# Reshaping a minibinder against a DUF4176 protein

The target, a DUF4176 domain-containing protein from Weissella minor (possibly one domain of it): MELASFNEMKGTIMELEYLPLGSVVKLKGGDAELMIIGRLPIMSNEEQSEALVYDYMACLDPVGVNVEEAYYFNQDDINEVVFEGYASKQEVEFQNKLAQWLVENDGKFQKGRVD

The starting binder, 81 residues long: QRSLSSALSKEALRALLRALRRSPDPLILLFELHRAIAKSEDISEEEKEEFKKEIKEIASDFGLALAYIPGNHAVFMISFN

Predicted complex (target, then binder):
């Protein structure tokens, strides 16, 4: 009886796979503070015909959106979460749909890498 | 002759857009087609804008929001329209 409740409590907690929009992070090897403005950006690579997917698209905090200087990186590139953004009910619903989309489209994209 | 070449290139692009709408798995072709339009030297800037608008509509039908970036790059964001 008691042992089942421990695992059930962990199984019922919803955890977001991605940081919410407006989260600010620092990457490994750098000091810049980057504000997350998108999740799962799919990029066309000019030198190759293959589309690349990253976990995040970000801009410089406090500069804001500049598509010519946007940053693209993955979960493993994050060294520190400086600030975690607002997660509304709509955000939770969006990430649930995103998880389903990833399952349905598994293997269609190559994961991009920060070099 | 060059005007005719330009018109044929436009018609080829329209044929590819029609094929894209019927594709069961459009994402790879969508990425390649936007690059072909961006790199074309045979269609006018006005015609490029028409094609970009149509590509954005098709991407939206597949749940993607499209933004064009200078230098022949595009970013597609999942939107669930």
């Amino acid at each position: 009886m008691e042992l089942a409740s421990f695992n059930e409590m962990k199984g019922t907690i919803m955890e977001l796979e991605y940081l919410p929009l407006g989260s600010v992070v620092k990457l490994k090897g750098g000091d810049a503070e980057l504000m997350i403005i998108g999740r799962l950006p799919i990029m066309s690579n000019e030198e190759q015909s293959e589309a690349l997917v990253y976990d995040y698209m970000a801009c410089l905090d406090p500069v804001g959106v500049n598509v010519e200087e946007a940053y693209y990186f993955n979960q493993d590139d994050i060294n520190e979460v400086v600030f975690e953004g607002y997660a509304s009910k709509q955000e939770v619903e969006f990430q649930n749909k995103l998880a389903q989309w990833l399952v349905e489209n598994d293997g269609k994209f190559q994961k991009g890498r920060v070099d | 002759q060059r005007s005719l070449s330009s018109a044929l290139s436009k018609e080829a692009l329209r044929a590819l857009l029609r094929a894209l709408r019927r594709s069961p798995d459009p994402l790879i072709l969508l990425f390649e087609l936007h690059r072909a339009i961006a790199k074309s030297e045979d269609i006018s800037e006005e015609e490029k804008e028409e094609f970009k608008k149509e590509i954005k509509e098709i991407a939206s039908d597949f749940g993607l929001a499209l933004a064009y970036i200078p230098g022949n790059h595009a970013v597609f964001m999942i939107s669930f329209n």

The site includes the target's strand G38 to S44, loop residues such as N45, E46, E68 and F109, and a helical face bearing F94, K97, L98 and W101. The binder's second strand pairs with the target strand, while its second helix lies against I42, S44 and F109.

Every structure and binding effect here is inferred by computation, and none has been observed. Each step modifies the parent sequence, the best design so far. Substitutions are always in the binder.

## Step 1: K39R/H73R

Problem: Binder K39 grazes target E46, and H73 rests against target N45. What do two arginines do?

Solution: The variant is predicted to bind more tightly and becomes the parent sequence. Both arginines keep the old contacts, and binder V75 now reaches target P41. These small differences do not clearly explain the gain.

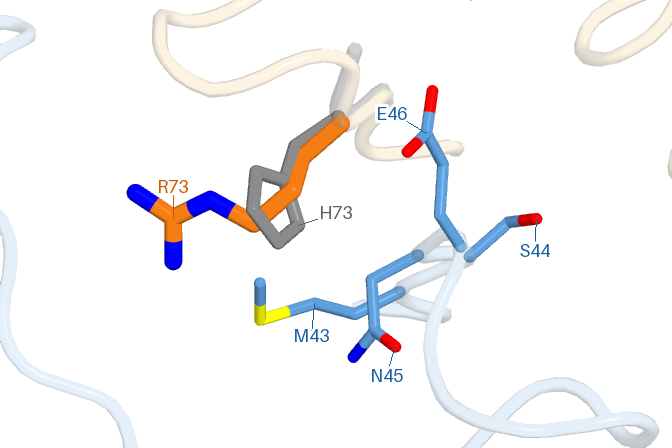
H73R near target M43, S44, N45 and E46, with the old side chain gray, the new one orange and target residues blue. Dashes in these pictures mark polar contacts in a single prediction; the text follows the consensus of the predictions, so the two can differ.

## Step 2: F31Y/H34F/R39Y

Problem: Binder F31 nestles among target I42, S44, A51 and F109, while H34 brushes target S44 and R39 brushes E46. How do three new aromatics fare?

Solution: The calculation strongly disfavors them, so the parent stays. Y31 keeps only target S44, F34 and Y39 find no lasting partner, and binder V75 loses target Y72. Tyrosine's hydroxyl may suit the largely nonpolar patch poorly.

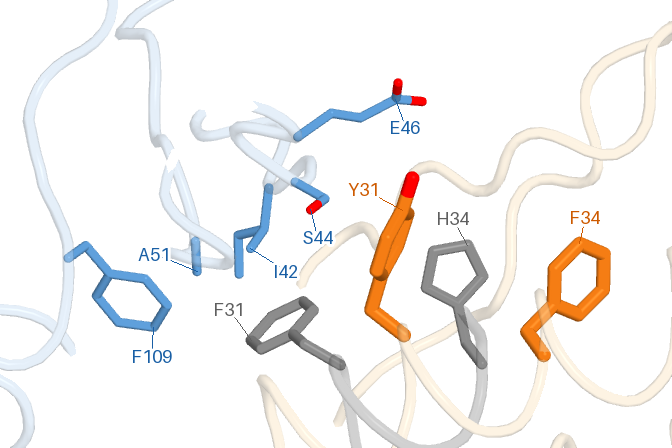
F31Y and H34F with target I42, S44, E46, A51 and F109.

## Step 3: L27P/L33A/R73H

Problem: Binder L27 leans on target F109, L33 has no regular partner, and R73 meets target N45. What follows from proline, alanine and a return to histidine?

Solution: Binding is predicted to weaken, and the variant is dropped. H73 gains a hydrogen bond to target N45, but P27 only skims N105 and F109. Proline may also disturb the helix, since it lacks a backbone NH.

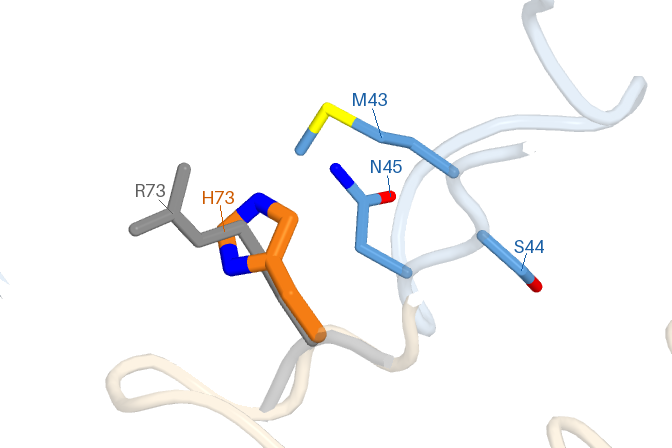
R73H beside target M43, S44 and N45.

## Step 4: F31V/R73L/F76I

Problem: Binder F31 fills its patch, R73 touches target N45, and F76 bonds backbone to backbone with target I42. How do aliphatic replacements compare?

Solution: The calculation finds little difference, and the parent is retained. V31 holds target A51 and F109, L73 touches M43 and N45, and I76 preserves the backbone bond. Binder H34 now contacts target S44 and hydrogen-bonds to its backbone, perhaps offsetting valine's smaller reach.

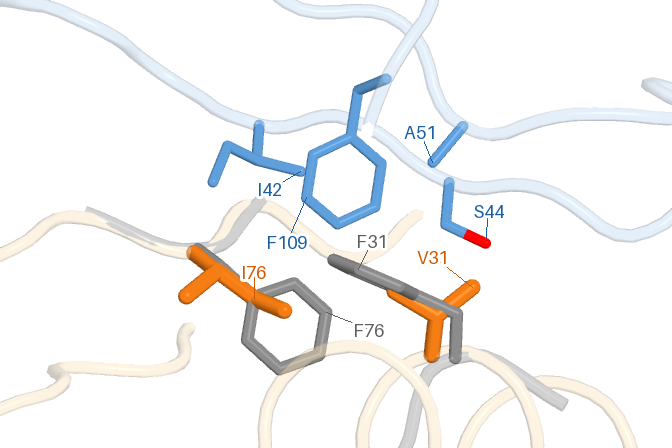
F31V and F76I among target I42, S44, A51 and F109.

## Step 5: L27K/I69A

Problem: Binder L27 touches target F109, and I69 lightly meets target M43 and Y72. What happens with lysine and alanine?

Solution: This pair is predicted to bind more weakly and is set aside. K27 still reaches target F109, but A69 loses contact and binder V75 slips off target P41. Lost packing could be responsible, as could a charge near target K108.

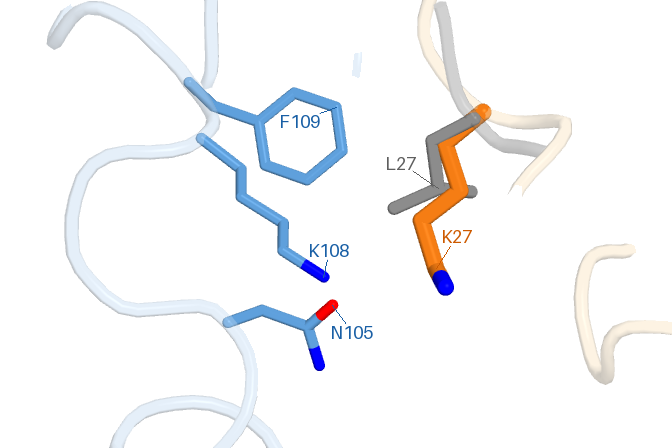
L27K near target N105, K108 and F109.

## Step 6: L27Q/F31A/R73V

Problem: Binder L27 and F31 share target F109, F31 also covers I42, S44 and A51, and R73 meets target N45. What is the effect of these three replacements?

Solution: Predicted binding is much weaker, so none is kept. Q27 stays on target F109 and V73 shifts to M43, while A31 merely grazes S44. A methyl group probably leaves too much of the patch uncovered.

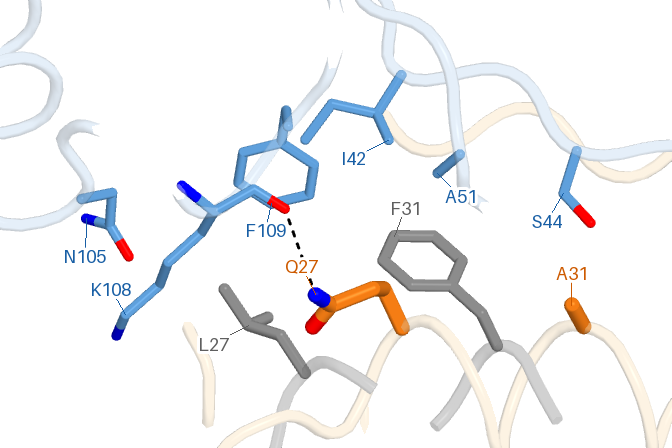
F31A and L27Q with target I42, S44, A51, N105, K108 and F109.

## Step 7: R35K/R39Y

Problem: Binder R35 skims target S44, N45, Q48 and S49, and R39 skims E46. What does exchanging both arginines do?

Solution: Predicted binding is essentially unchanged, and the parent stands. K35 makes the same light contacts, while Y39 lies against target E46 and hydrogen-bonds to it. An added bond need not bring a gain, perhaps because water competes for such partners.

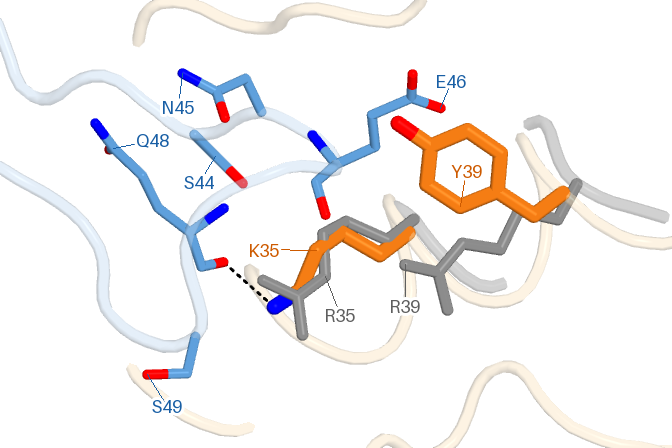
R35K and R39Y beside target S44, N45, E46, Q48 and S49.

## Step 8: P70E/V75A

Problem: Binder P70 sits against target E68, and V75 against target P41 and Y72. How do glutamate and alanine fare?

Solution: The calculation disfavors the pair, which is discarded. E70 brings a negative charge close to target E68, and A75 only brushes I42 and M43. Repulsion and lost packing are both plausible causes.

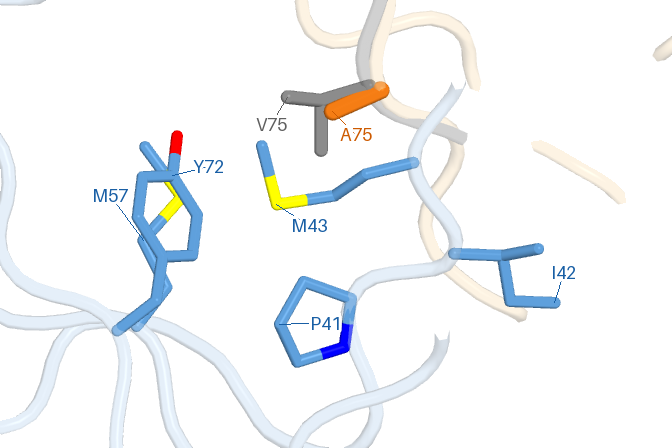
V75A with target P41, I42, M43, M57 and Y72.

## Step 9: L27H/R39S/F76L

Problem: Binder L27 meets target F109, R39 grazes E46, and the F76 backbone pairs with I42. What do histidine, serine and leucine change?

Solution: The variant is predicted to bind about as well as the parent, which remains. H27 keeps target F109, L76 keeps the backbone bond, and S39 has no regular contact. Histidine's ring may stand in adequately for leucine, and the light touch on target E46 seems dispensable.

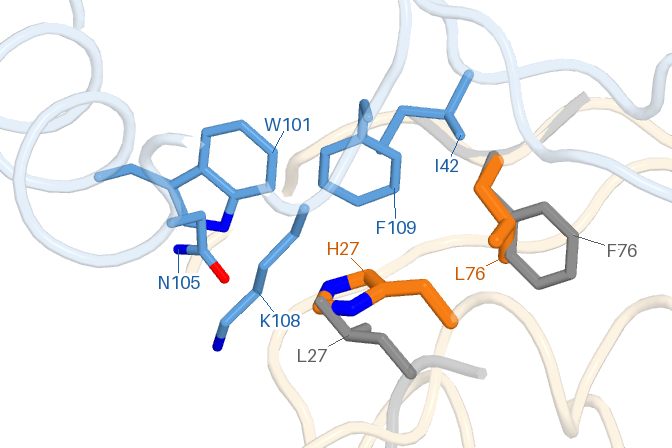
L27H and F76L near target I42, W101, N105, K108 and F109.

## Step 10: F31Y/P70Y

Problem: Binder F31 covers target I42, S44, A51 and F109, and P70 touches E68. What if both become tyrosine?

Solution: The variant is heavily disfavored by the calculation and abandoned. Its placement is too uncertain for contacts to be read. Both F31Y variants fare badly, which casts suspicion on that substitution without isolating it.

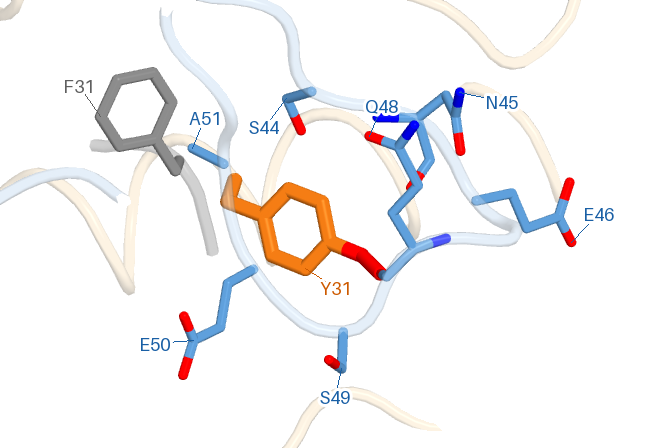
F31Y with target S44, N45, E46 and Q48 to A51.

## Step 11: F31L/L64A/N72L

Problem: Binder F31 occupies its patch, L64 grazes target I42, and N72 touches and hydrogen-bonds to target E46. How does this nonpolar trio perform?

Solution: It is predicted to bind far more weakly, leaving the parent in place. No reliable binding arrangement emerges, so contacts cannot explain the loss. Leucine cannot reproduce the N72 side chain's hydrogen bonding, but any of the three substitutions could be responsible.

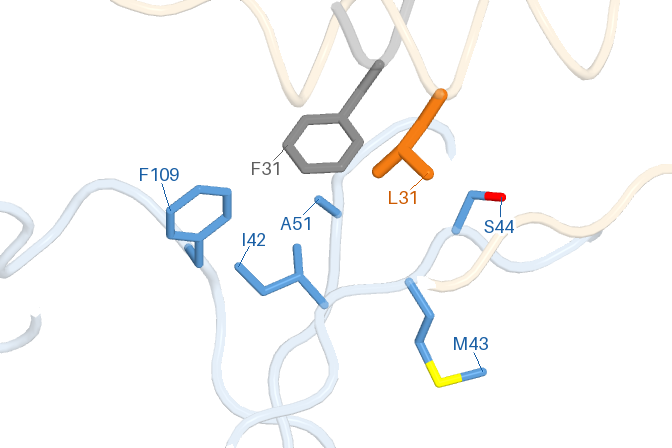
F31L with target I42, M43, S44, A51 and F109.

## Step 12: R35Q/F76M

Problem: Binder R35 lightly meets target S44, N45, Q48 and S49, and F76 pairs with I42. What do glutamine and methionine bring?

Solution: The calculation is indifferent, and the parent continues. Q35 hydrogen-bonds to the backbone of target N45 and Q48, while binder V75 loses target Y72. M76 keeps the strand pairing, and position 76 probably tolerates variety because that bond uses only backbone atoms.

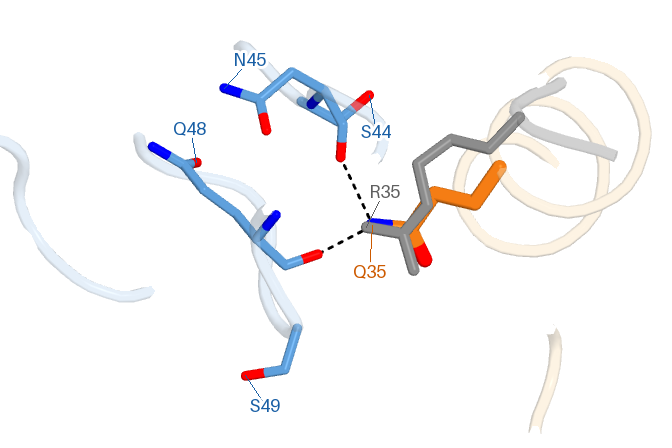
R35Q near target S44, N45, Q48 and S49.

## Step 13: F31H/L64R/F80L

Problem: Binder F31 sits in its patch, L64 brushes target I42, and F80 lies against target F94, K97, L98 and W101. What do histidine, arginine and leucine do here?

Solution: Predicted binding falls sharply, and the variant is dropped. Its position on the target is unresolved. Adding polarity near target I42 and shrinking binder F80 could both be costly, though there are no dependable contacts to confirm this.

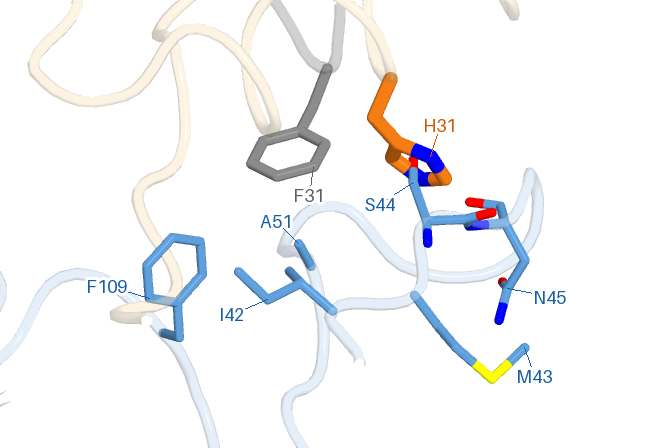
F31H, with the variant laid onto the earlier design's pose, near target I42 to N45, A51 and F109.

## Step 14: F31I/I78L

Problem: Binder F31 contacts target I42, S44, A51 and F109, while I78 contacts L40, L98 and W101. How do isoleucine and leucine compare?

Solution: The pair is favored by the calculation and becomes the parent sequence. I31 touches the same residues more lightly, L78 keeps its partners, and binder V75 loses target P41. The contacts do not explain the gain, though leucine may fit the hydrophobic surface at 78 better.

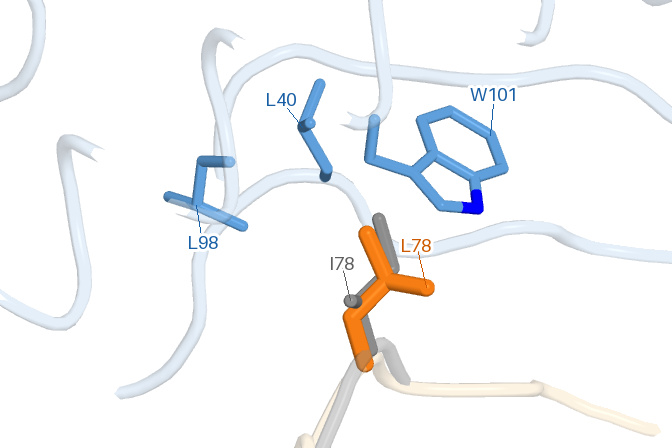
I78L against target L40, L98 and W101.

## Step 15: L27V/P70N

Problem: Binder L27 rests on target F109, and P70 on E68. What follows from valine and asparagine?

Solution: The variant is predicted to bind more weakly and is not kept. V27 retains target F109, but N70 loses E68. Binder R35 and R39 lose hydrogen bonds to target S44 and E46, while binder A74 gains one to S44 and L78 reaches target I42. The interface seems to shift, at a net cost.

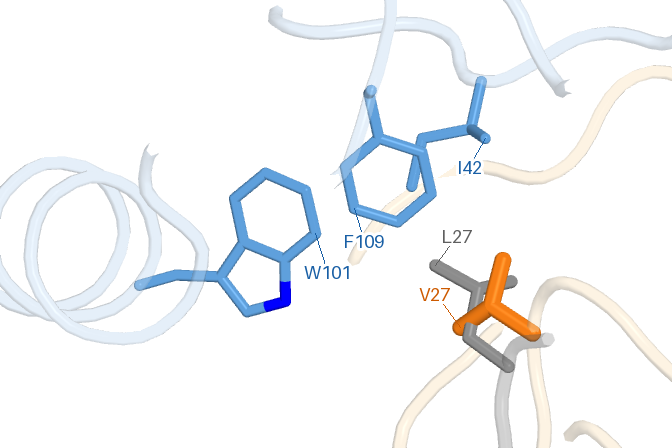
L27V near target I42, W101 and F109.

## Step 16: L27S/M77L/F80Y

Problem: Binder L27 touches target F109, M77 spans target G38, R39, P41 and M57, and F80 meets F94, K97, L98 and W101. How do serine, leucine and tyrosine fare?

Solution: Weaker binding is predicted, so the parent holds. S27 trades target F109 for a hydrogen bond to N105, L77 keeps only G38 and P41, and Y80 only F94. Binder I31 settles on target F109, but V75 loses target M43 and L78 loses L40. The widespread loss of packing is the likely cause.

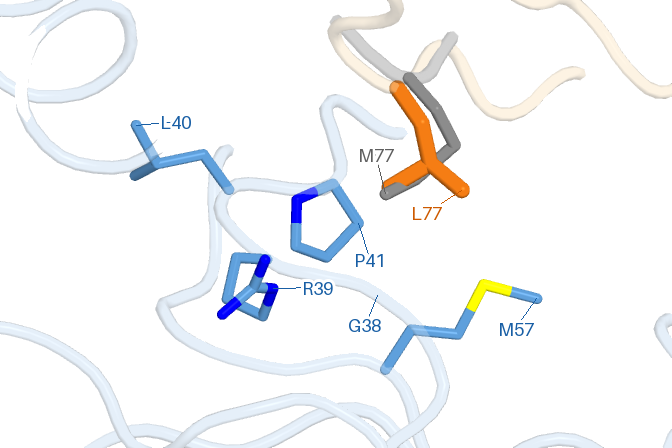
M77L with target G38, R39, L40, P41 and M57.

## Step 17: R35L/Y68F/I69L

Problem: Binder R35 now hydrogen-bonds to target S44 and the backbone of N45, Q48 and S49, and touches E46. Binder Y68 has no regular partner, and I69 meets target V67. What do these three substitutions do?

Solution: Together they are predicted to bind more tightly and form the new parent sequence. L35 lies against target N45 and E46, L69 spreads over M43, V67 and E68, and F68 stays out of contact. Binder R39 loses its bond to the target E46 backbone, and V75 loses target M43. Broader packing may outweigh the surrendered hydrogen bonds, though no single substitution can be credited.

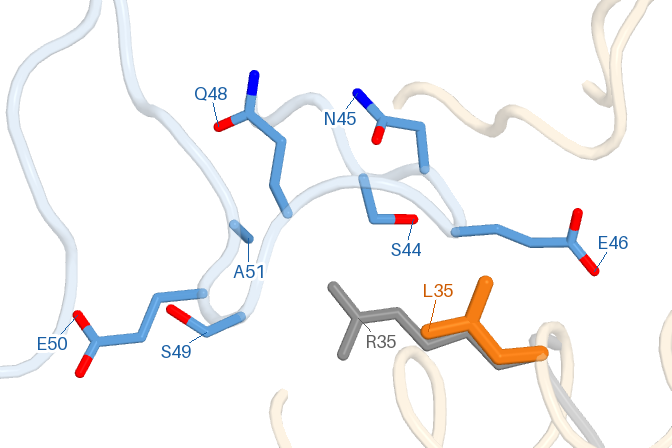
R35L beside target S44, N45, E46 and Q48 to A51.

## Step 18: S3N/S44T

Problem: Binder S3 and binder S44 lie in loops, without lasting target contacts. What do asparagine and threonine change?

Solution: Predicted binding hardly moves, and the parent is kept. Neither new residue engages the target, which probably explains the result.

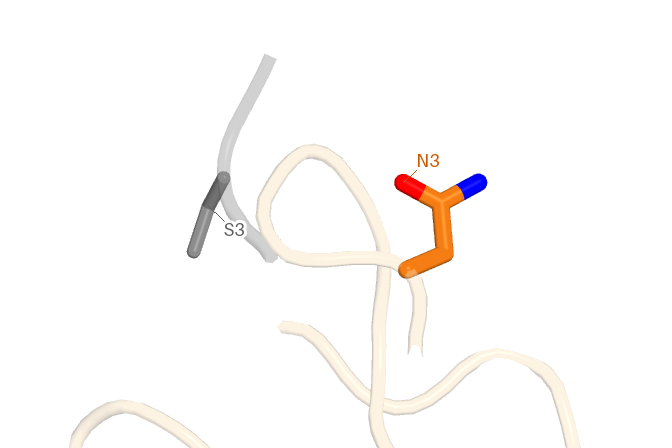
S3N, with the old binder laid onto the new pose and no target residue close enough to draw.

## Step 19: L35P/L69M/A74V

Problem: Binder L35 touches target N45 and E46, L69 covers M43, V67 and E68, and the A74 backbone pairs with target S44. What do proline, methionine and valine do?

Solution: The calculation strongly disfavors the variant, and it is dropped. P35 keeps only target E46 and M69 only V67, though V74 still pairs with S44. Binder I31 and H34 lose their links to target S44, while I31, P70 and V75 gain target A51, V67 and M43, respectively. Proline may distort the helix, compounding the lost packing at 69.

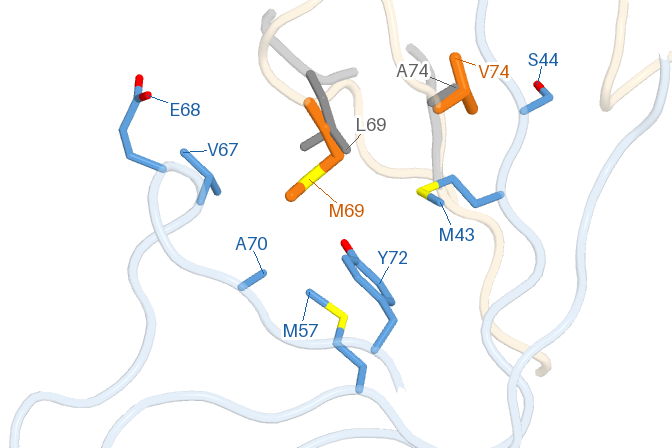
L69M and A74V with target M43, S44, M57, V67, E68, A70 and Y72.

## The resulting design

The best design comes from step 17 and carries F31I/R35L/K39R/Y68F/I69L/H73R/I78L. It is predicted to bind far more tightly than the starting binder, with a confidently modelled interface.

Its sequence: QRSLSSALSKEALRALLRALRRSPDPLILLIELHLAIARSEDISEEEKEEFKKEIKEIASDFGLALAFLPGNRAVFMLSFN

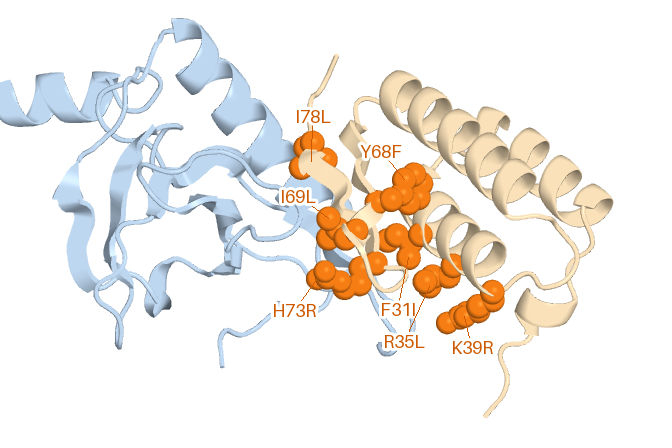
The whole final complex, with the target pale blue, the binder pale orange and side chains that differ from the start as orange spheres.

## What this target wants

The predictions favor a paired strand with hydrophobic packing around it, although every step combines substitutions, so individual preferences are inferences. Binder positions 74 and 76 make backbone bonds to target S44 and I42, and 76 accepts several nonpolar side chains. Binder M77 covers target G38, R39, P41 and M57, while L78 and F80 engage the hydrophobic face around target L98 and W101.

On the binder's helix, the calculation favors leucine at 27 against target F109, with histidine tolerated, isoleucine at 31, with phenylalanine or valine workable, and leucine at 35. Binder L69 and P70 suit the target loop around E68. Polar contacts complete the modelled interface: binder D25 forms a salt bridge with target K108, H34 hydrogen-bonds to target S44, R39 and N72 engage target E46, and R73 rests on target N45.

The predictions argue against proline at binder positions 27 and 35, tyrosine, histidine or alanine at 31, alanine at 69 or 75, and an acid facing target E68. Variants with leucine at 31, methionine at 69, or replacements at 64, 70, 77 or 80 are also disfavored. Extra hydrogen bonds alone are a poor guide to predicted binding here.